Antibody side chains at the surface of a GGDEF domain-containing protein

The surface covered by this antibody Fv consists mainly of two helical stretches and the loop that follows the first, with a few residues from nearby strands and loops. It mixes arginines and acidic groups with hydrophobic side chains, and belongs to a GGDEF domain-containing protein from an Acidobacteriota bacterium. All structures and outcomes here are computed, so they predict binding and do not measure it.

Target sequence: MLHESSERSCAIALQGRFGHAYTEDAFRYLLALERNRSARSGRAFLLLLVDLKEHTGIGVRIDPAAAAKIFSRLWGCLRETDSIGWYREERVAAALLPHVADPPRPDLCRRIRQRAGAALVDALPSPASQLLYVRVYQLQPRVKS

Starting binder: VH: QVQLVQSGGGLVKPGGSLRLSCAASGFTSSNYMISWIRQAPGKGLEWVSDILLSTGSTEYADFVKGRLTISRDNVKNSMYLHMNSLRVEDTAVYYCARKRPGFDVWGQGTLVTVSA VL: EIVMTQSPGTLSLSPGETATLSCRASQMIRAVSLAWYQQRRGQAPRLLIYGASSRHTDTPDRFRGSGSGTDFILTISRLEPEDFAVYYCQYHNFWIATFGQGTKLEIK

Structure prediction before any mutation:
Amino acid sequence: MLHESSERSCAIALQGRFGHAYTEDAFRYLLALERNRSARSGRAFLLLLVDLKEHTGIGVRIDPAAAAKIFSRLWGCLRETDSIGWYREERVAAALLPHVADPPRPDLCRRIRQRAGAALVDALPSPASQLLYVRVYQLQPRVKS
Amino acid sequence: QVQLVQSGGGLVKPGGSLRLSCAASGFTSSNYMISWIRQAPGKGLEWVSDILLSTGSTEYADFVKGRLTISRDNVKNSMYLHMNSLRVEDTAVYYCARKRPGFDVWGQGTLVTVSA
Amino acid sequence: EIVMTQSPGTLSLSPGETATLSCRASQMIRAVSLAWYQQRRGQAPRLLIYGASSRHTDTPDRFRGSGSGTDFILTISRLEPEDFAVYYCQYHNFWIATFGQGTKLEIK
Repeated sequence: MLHESSERSCAIALQGRFGHAYTEDAFRYLLALERNRSARSGRAFLLLLVDLKEHTGIGVRIDPAAAAKIFSRLWGCLRETDSIGWYREERVAAALLPHVADPPRPDLCRRIRQRAGAALVDALPSPASQLLYVRVYQLQPRVKS
Repeated sequence: QVQLVQSGGGLVKPGGSLRLSCAASGFTSSNYMISWIRQAPGKGLEWVSDILLSTGSTEYADFVKGRLTISRDNVKNSMYLHMNSLRVEDTAVYYCARKRPGFDVWGQGTLVTVSA
Repeated sequence: EIVMTQSPGTLSLSPGETATLSCRASQMIRAVSLAWYQQRRGQAPRLLIYGASSRHTDTPDRFRGSGSGTDFILTISRLEPEDFAVYYCQYHNFWIATFGQGTKLEIK
């Protein structure tokens, strides 16, 4: 058994170089955990995504300076129970927003998208600011008849 | 340099209507969110609504219940709070403020008095 | 869900003294989501502190914010006559924005 600190190695693997942001592997693990909680409870949760697209459909790399600003701005709007990290490393930033009201407000995704957009206003210099897109998904357990 | 200048307001009877105006100057972008915040006499601050200037997307506090609506005119860099079916408890000073993420620019406030 | 409770409701002090204003959240919050505002009589509020401890542009250095978790403090050293006003704390996140009820700082 290697003496490298497994607990420290685990913590490093869970959080990357942008403060509180999880690496892609760690964030996707948390997302999988939340899908399981949602399936057991029947309650929805939200996934917020931020990326840069040059024109319709084509995403671009989020360089370290842009990533730091994006994560910092979103972090200021998160609850204690929310998580932030990479959905796709250096391409898609994400936040995991569990514990939405039951039933969810009809306009919840739009409200969160607007607030995230406002949090990111002027976070990036031109022209990168014009490429920034925010999407919010409400995820629910599958319901079979 | 960055300013929000308000106008409108006044005295109205219950059930009446008013339109408040908020004009922005010195803003370099339309990507800001503007909020309406009110303060009843002798009371604290209460959030009413938001609008994202770039898209016109709006959001309202639950107590509004469709009686207050917000709109924008990007050409004039202005936004409006349309107030309908006013009640005595709507009596307050109404502020517009830029959200980022705290409220870093405030209008001077506009008094709305709803009295029988 | 989150309620911001300020204390004291009124604080009576003299110029030159130090004021300590408290803001308590009903549950743990992230400090980056907390702001403080000053409202002088007859004026609009103005932002003093954001992120619990960062001074906004033109905020004098005698204003200091601190705290974490559920308990946040605004300290105003060497009170000037213009500092006698009402102070509000505010919490925000993607779901809510809520103000405390205010602390009135009045001249003794």

Binder residues carry the label VH or VL and are numbered sequentially along each chain, not by an antibody numbering scheme. Residues without a chain label belong to the target. Each variant is made from the best design so far and compared with it, beginning with the starting binder.

The VL p.Asn93Pro variant's predicted affinity for the target falls sharply. VL Asn93, in CDR-L3, lies against Arg79 in the target loop, but the proline variant cannot be placed on the target with confidence. Proline restricts the backbone and lacks an amide hydrogen, so it may distort the stretch that positions VL Phe94 and VL Trp95. The asparagine stays.

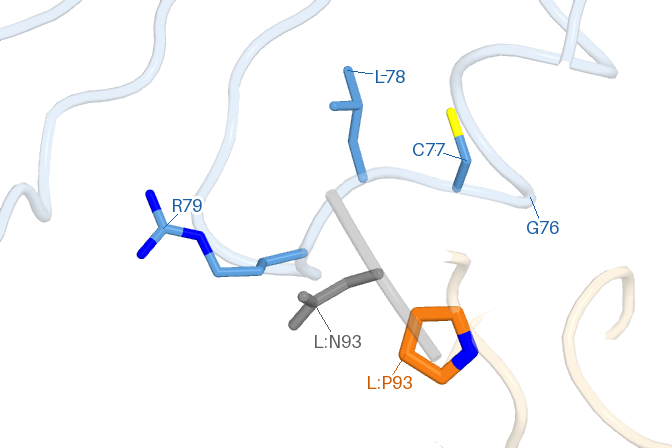
VL p.Asn93Pro is shown near Gly76, Cys77, Leu78 and Arg79, with the old side chain gray, the new one orange and target residues blue. Throughout, dashed lines are the polar contacts of just the one model drawn; the text goes by what most predictions agree on, which may be fewer bonds.

Carrying VH p.Arg100Val, the binder is predicted to bind worse than the best design so far. VH Arg100, in CDR-H3, forms a salt bridge with Asp122, which a short, uncharged valine cannot reproduce. Losing that pairing is a plausible cause, although the variant's position on the target is too uncertain to confirm it. The arginine is retained.

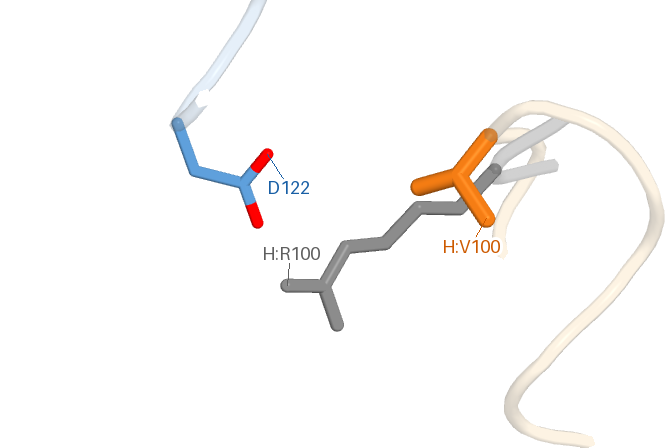
VH p.Arg100Val is shown with target Asp122.

VL p.Ser33Gly makes predicted binding weaker. VL Ser33, in CDR-L1, hydrogen bonds to the backbone of Gly76, near the end of the first helical stretch. Glycine removes the hydroxyl and makes the loop more flexible. Either could matter, and no reliable bound structure emerges to distinguish them. The replacement is dropped.

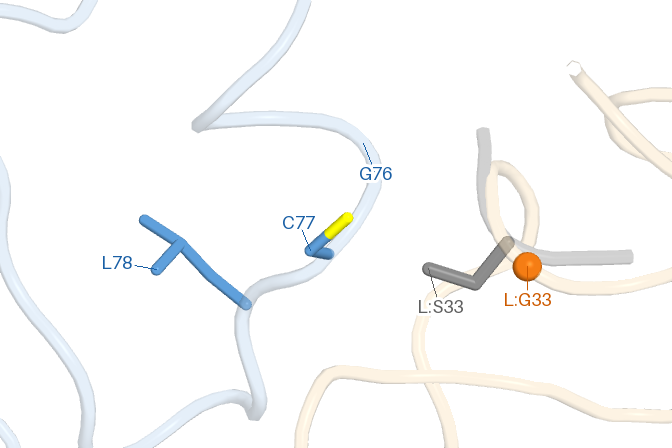
VL p.Ser33Gly is shown beside Gly76, Cys77 and Leu78.

With VL p.Ser33Glu, binding is expected to decrease greatly relative to the best design so far. Again the model finds no dependable arrangement of the complex. Serine sits close to the backbone of Gly76, where a longer, negatively charged side chain would probably be crowded and could not donate a hydrogen bond. The serine remains in place.

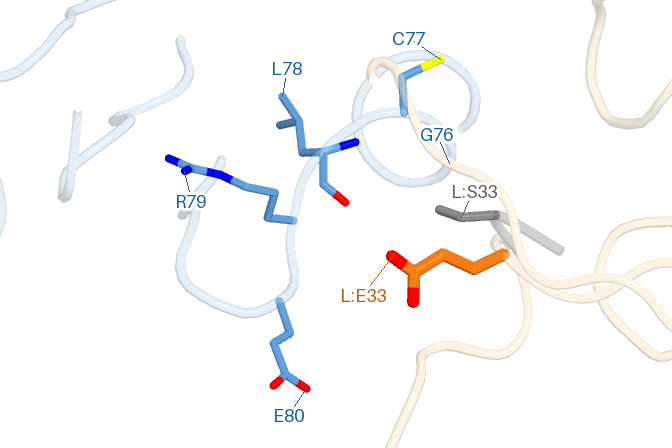
VL p.Ser33Glu is shown with the target segment from Gly76 to Glu80.

Predicted binding after VL p.Arg30Ser is much weaker. VL Arg30, in CDR-L1, lies along Trp75, Leu78, Arg79 and Glu80 and hydrogen bonds to the backbone of Arg79 and Asp82. Arginine suits such a loop because its long stem packs while its tip donates hydrogen bonds. Serine is presumably too short to do the same, and the variant's docking is uncertain. The arginine is kept.

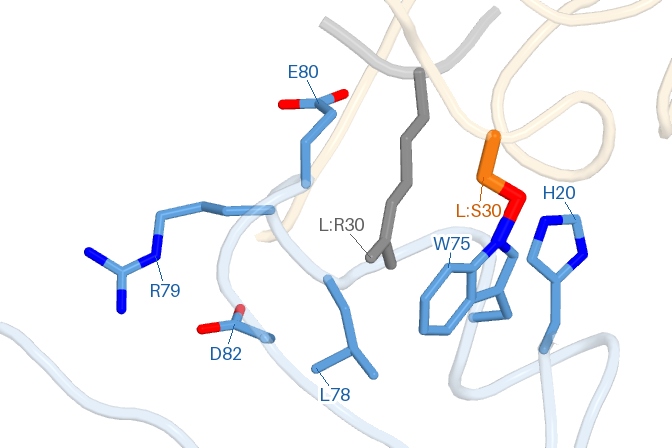
VL p.Arg30Ser is shown with Trp75, Leu78, Arg79, Glu80 and Asp82.

The VH p.Tyr32Ile variant's predicted affinity is roughly maintained. VH Tyr32, in CDR-H1, rests on Val121 and hydrogen bonds to Asp122, whereas isoleucine makes no lasting contact with the target. Meanwhile, VH Pro101 comes to lie against Arg73. Either the tyrosine contributes little or the new contact offsets its loss. With no gain, the replacement is set aside.

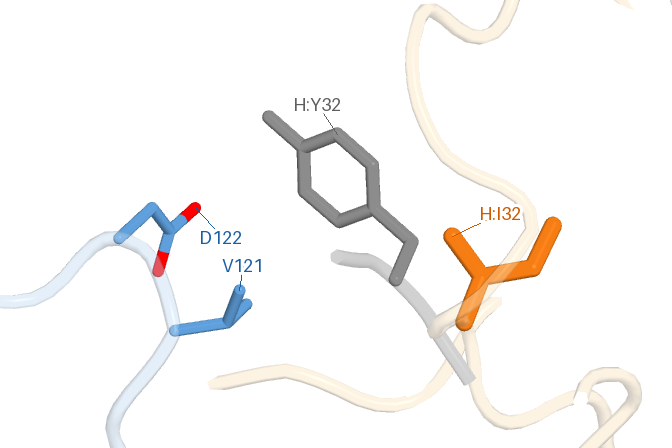
VH p.Tyr32Ile is shown near Val121 and Asp122.

Carrying VL p.Ser33Thr, the binder is predicted to bind better than the best design so far. Threonine packs against Gly76 in place of serine's hydrogen bond to its backbone. In CDR-L3, VL Phe94 also gains contact with Ala119, and VL Trp95 with Leu78. The added methyl group may improve the fit while keeping the residue small and polar, a combination that neither glycine nor glutamate offers. Threonine is carried forward.

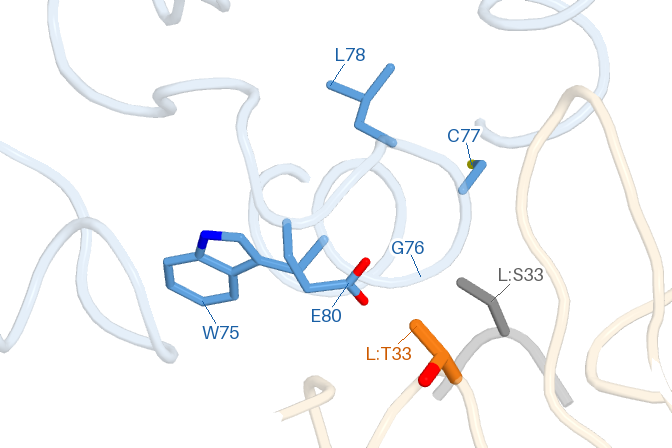
VL p.Ser33Thr is shown with Trp75, Gly76, Cys77, Leu78 and Glu80.

VL p.Phe94Leu makes predicted binding stronger. This CDR-L3 position sits between the two helical stretches. Leucine preserves the backbone hydrogen bonds to Cys77 and Arg115 and the packing against Cys77, Arg115 and Ala116, but gives up the ring's contacts with Leu78 and Ala119. VH Ser57 now packs against Arg115 as well. A smaller hydrophobic side chain may let the partners settle together more easily. Leucine joins the threonine in the best design so far.

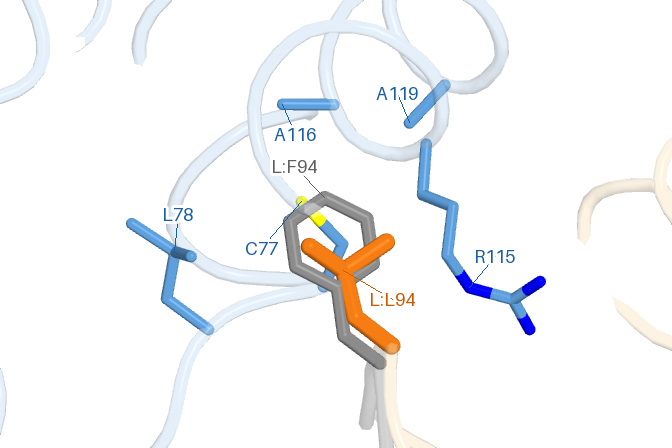
VL p.Phe94Leu is shown among Cys77, Leu78, Arg115, Ala116 and Ala119.

Once VH p.Pro101Gln is introduced, binding is expected to stay about level with the best design so far. In that design, VH Pro101 of CDR-H3 has no consistent contact with the target, while glutamine reaches Arg73. However, VH Arg100 also comes close to the like charge of Arg73, and VL Trp95 loses touch with Leu97. These changes may cancel, and the proline stays.

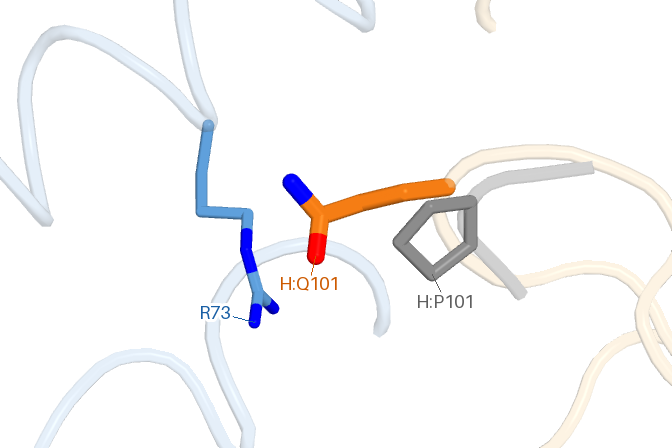
VH p.Pro101Gln is shown with target Arg73.

Predicted binding after VL p.Trp95Phe is weaker. VL Trp95, in CDR-L3, spans Leu78, Arg79, Leu97 and Ile112. Phenylalanine keeps only Arg79 and Ile112, and VH Ser57 no longer packs against Arg115. The larger indole ring seems to be needed to fill this mostly hydrophobic patch, so tryptophan is retained.

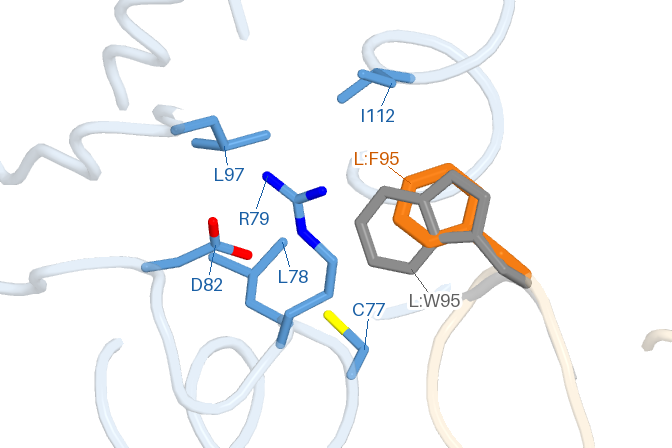
VL p.Trp95Phe is shown with Leu78, Arg79, Leu97 and Ile112.

The VH p.Leu52Met variant's predicted affinity decreases. In the best design so far, VH Leu52 of CDR-H2 lies across Gln114, Arg115 and Ala118 on the second helical stretch. Methionine touches only Ala118. Both side chains are hydrophobic, so the branched shape of leucine probably matches this helix face better than a flexible, unbranched one. Leucine stays.

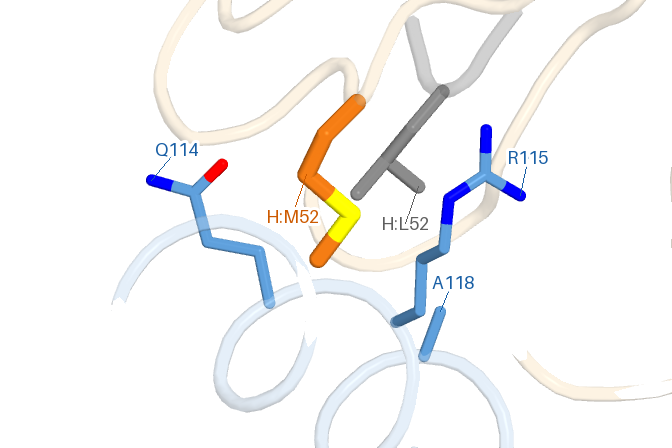
VH p.Leu52Met is shown against Gln114, Arg115 and Ala118.

Carrying VL p.Thr33Ile, the binder is predicted to bind far worse than the best design so far. Isoleucine still packs against Gly76. Elsewhere, VH Tyr32 regains contacts with Val121 and Asp122, VH Arg100 approaches Arg73, and VH Ser57 loses its packing on Arg115. These shifts do not readily explain so large a drop. Taken with the glycine and glutamate variants, the result suggests a tight space suited to a small hydroxyl-bearing side chain. Threonine is kept.

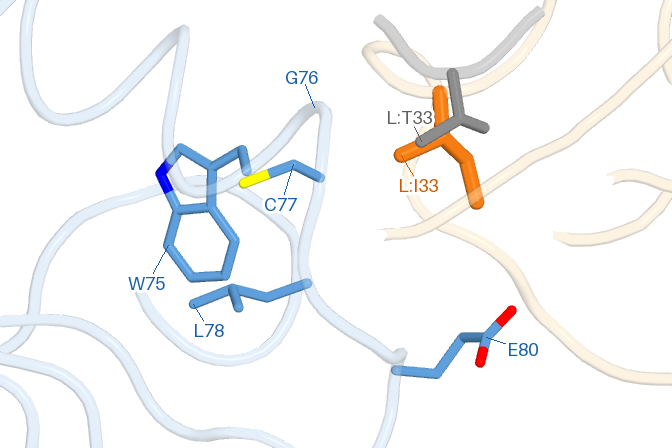
VL p.Thr33Ile is shown with Trp75, Gly76, Cys77, Leu78 and Glu80.

VL p.Val32Lys makes predicted binding little different. VL Val32, in CDR-L1, touches Trp75 and Gly76, and lysine keeps only Trp75. VH Tyr32 gains a hydrogen bond to Asp122, VL Leu94 reaches Leu78, and VH Arg100 nears Arg73. At the same time, VH Leu52 and VH Ser57 stop packing against Arg115, and VL Arg30 loses a hydrogen bond to the Leu78 backbone. The position appears to tolerate a long, charged residue, but lysine is not adopted.

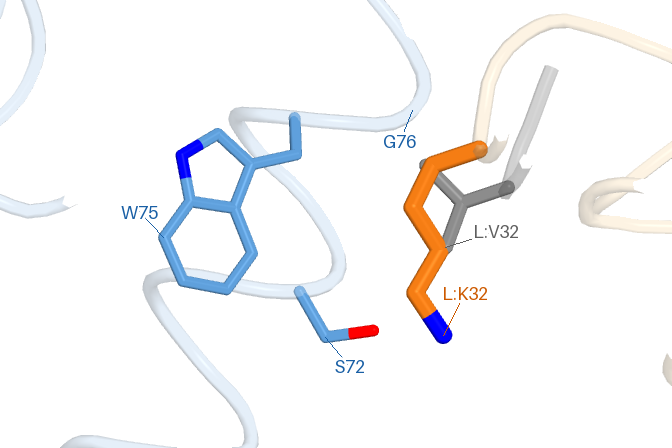
VL p.Val32Lys is shown near Ser72, Trp75 and Gly76.

With VH p.Leu52Ser, binding is expected to decrease relative to the best design so far. Serine only grazes Gln114, leaving Arg115 and Ala118 behind, and the binder shifts on the target. VH Ser57 trades its contacts with Arg115 for hydrogen bonds to Arg110 and Gln114, while VH Tyr32 meets Val121. As with methionine, poorer coverage of the helix face is the likely cost, and leucine is retained.

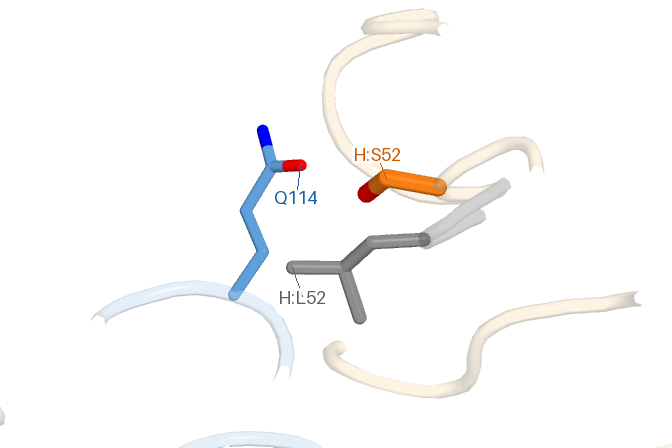
VH p.Leu52Ser is shown near Gln114, with the previous binder laid onto the new pose.

Predicted binding after VL p.Tyr91Asn is much weaker. VL Tyr91, in CDR-L3, packs against Glu80 and hydrogen bonds to it, whereas the shorter asparagine has no stable contact with the target. VH Leu52 and VH Ser57 also lose contacts with Arg115, and VH Arg100 nears Arg73. New contacts from VH Tyr32 to Asp122 and from VH Glu59 to Arg111 evidently do not compensate. Tyrosine probably matters because its ring both packs and holds a hydroxyl within reach of the carboxylate, and it stays.

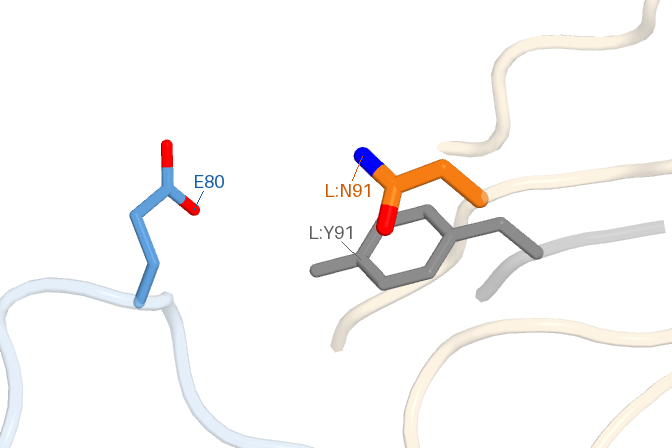
VL p.Tyr91Asn is shown with target Glu80.

The VL p.His92Gln variant's predicted affinity increases. In the best design so far, VL His92 of CDR-L3 merely brushes Gly76, and glutamine does the same. Across the interface, VH Tyr32 gains packing on Val121 and Asp122 and a hydrogen bond to Asp122. Similar tyrosine contacts also appear in variants that fare poorly, so the contacts leave this improvement largely unexplained. Glutamine is carried forward.

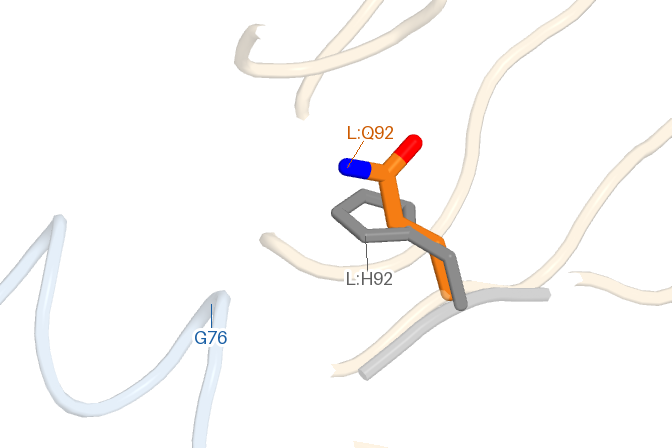
VL p.His92Gln is shown beside Gly76.

Carrying VL p.Val32Glu, the binder is predicted to bind better than the best design so far. Glutamate keeps the contact with Trp75 and exchanges Gly76 for Ser72, farther along the helix, while VL Asn93 gains contact with Cys77. Lysine is also long but brings no benefit, so length alone is an unlikely explanation. A negative charge may suit this arginine-rich surface, although glutamate forms no salt bridge in the model. The replacement is kept.

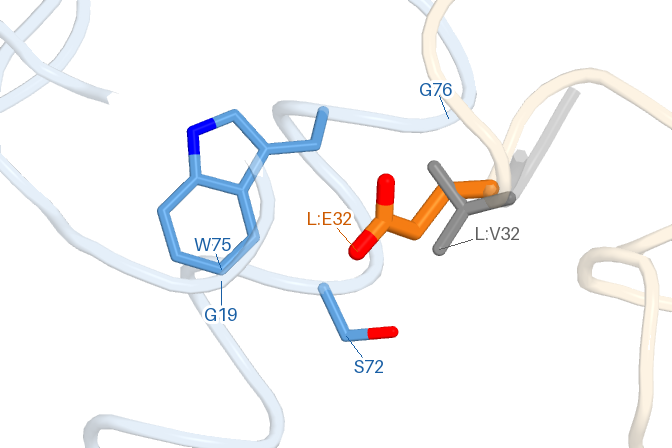
VL p.Val32Glu is shown with Gly19, Ser72, Trp75 and Gly76.

The best design overall is VL p.Val32Glu + p.Ser33Thr + p.His92Gln + p.Phe94Leu, with VH unchanged. It is predicted to bind far better than the starting binder, and its interface is modelled with confidence.

Final binder: VH: QVQLVQSGGGLVKPGGSLRLSCAASGFTSSNYMISWIRQAPGKGLEWVSDILLSTGSTEYADFVKGRLTISRDNVKNSMYLHMNSLRVEDTAVYYCARKRPGFDVWGQGTLVTVSA VL: EIVMTQSPGTLSLSPGETATLSCRASQMIRAETLAWYQQRRGQAPRLLIYGASSRHTDTPDRFRGSGSGTDFILTISRLEPEDFAVYYCQYQNLWIATFGQGTKLEIK

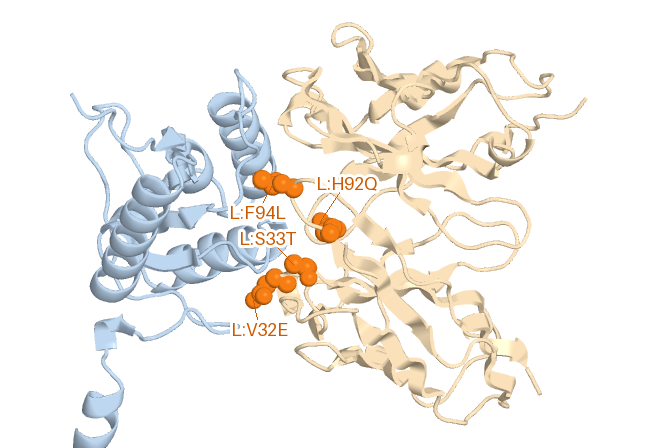
The whole final complex is shown with the target pale blue, the binder pale orange and the side chains that differ from the start as orange spheres.

The predictions favor a binder that holds the target loop from Leu78 to Asp82 together with both helical stretches. At the loop, they favor arginine at VL 30 to hydrogen bond with the backbone, tyrosine at VL 91 to meet Glu80, and tryptophan at VL 95 to cover Leu78, Arg79 and Ile112. Along the first helix, they favor the small, polar threonine at VL 33 against Gly76 and glutamate at VL 32 against Ser72 and Trp75. Between the helices, leucine is preferred to phenylalanine at VL 94, with the backbone hydrogen bonds preserved. Glutamine is preferred at VL 92, for reasons that remain unclear.

On the second helix and just beyond it, the predictions favor leucine at VH 52 and arginine at VH 100, opposite Asp122. VH Asp50 and VH Glu59 pair with Arg115 and Arg111 in the final model, though neither is tested by replacement, and VH 32 and VH 101 tolerate the alternatives tried. The changes to avoid are proline at VL 93, glycine or a larger charged or hydrophobic residue at VL 33, loss of the positive charge at VH 100, poorer helix coverage at VH 52, and smaller side chains at VL 30, VL 91 or VL 95.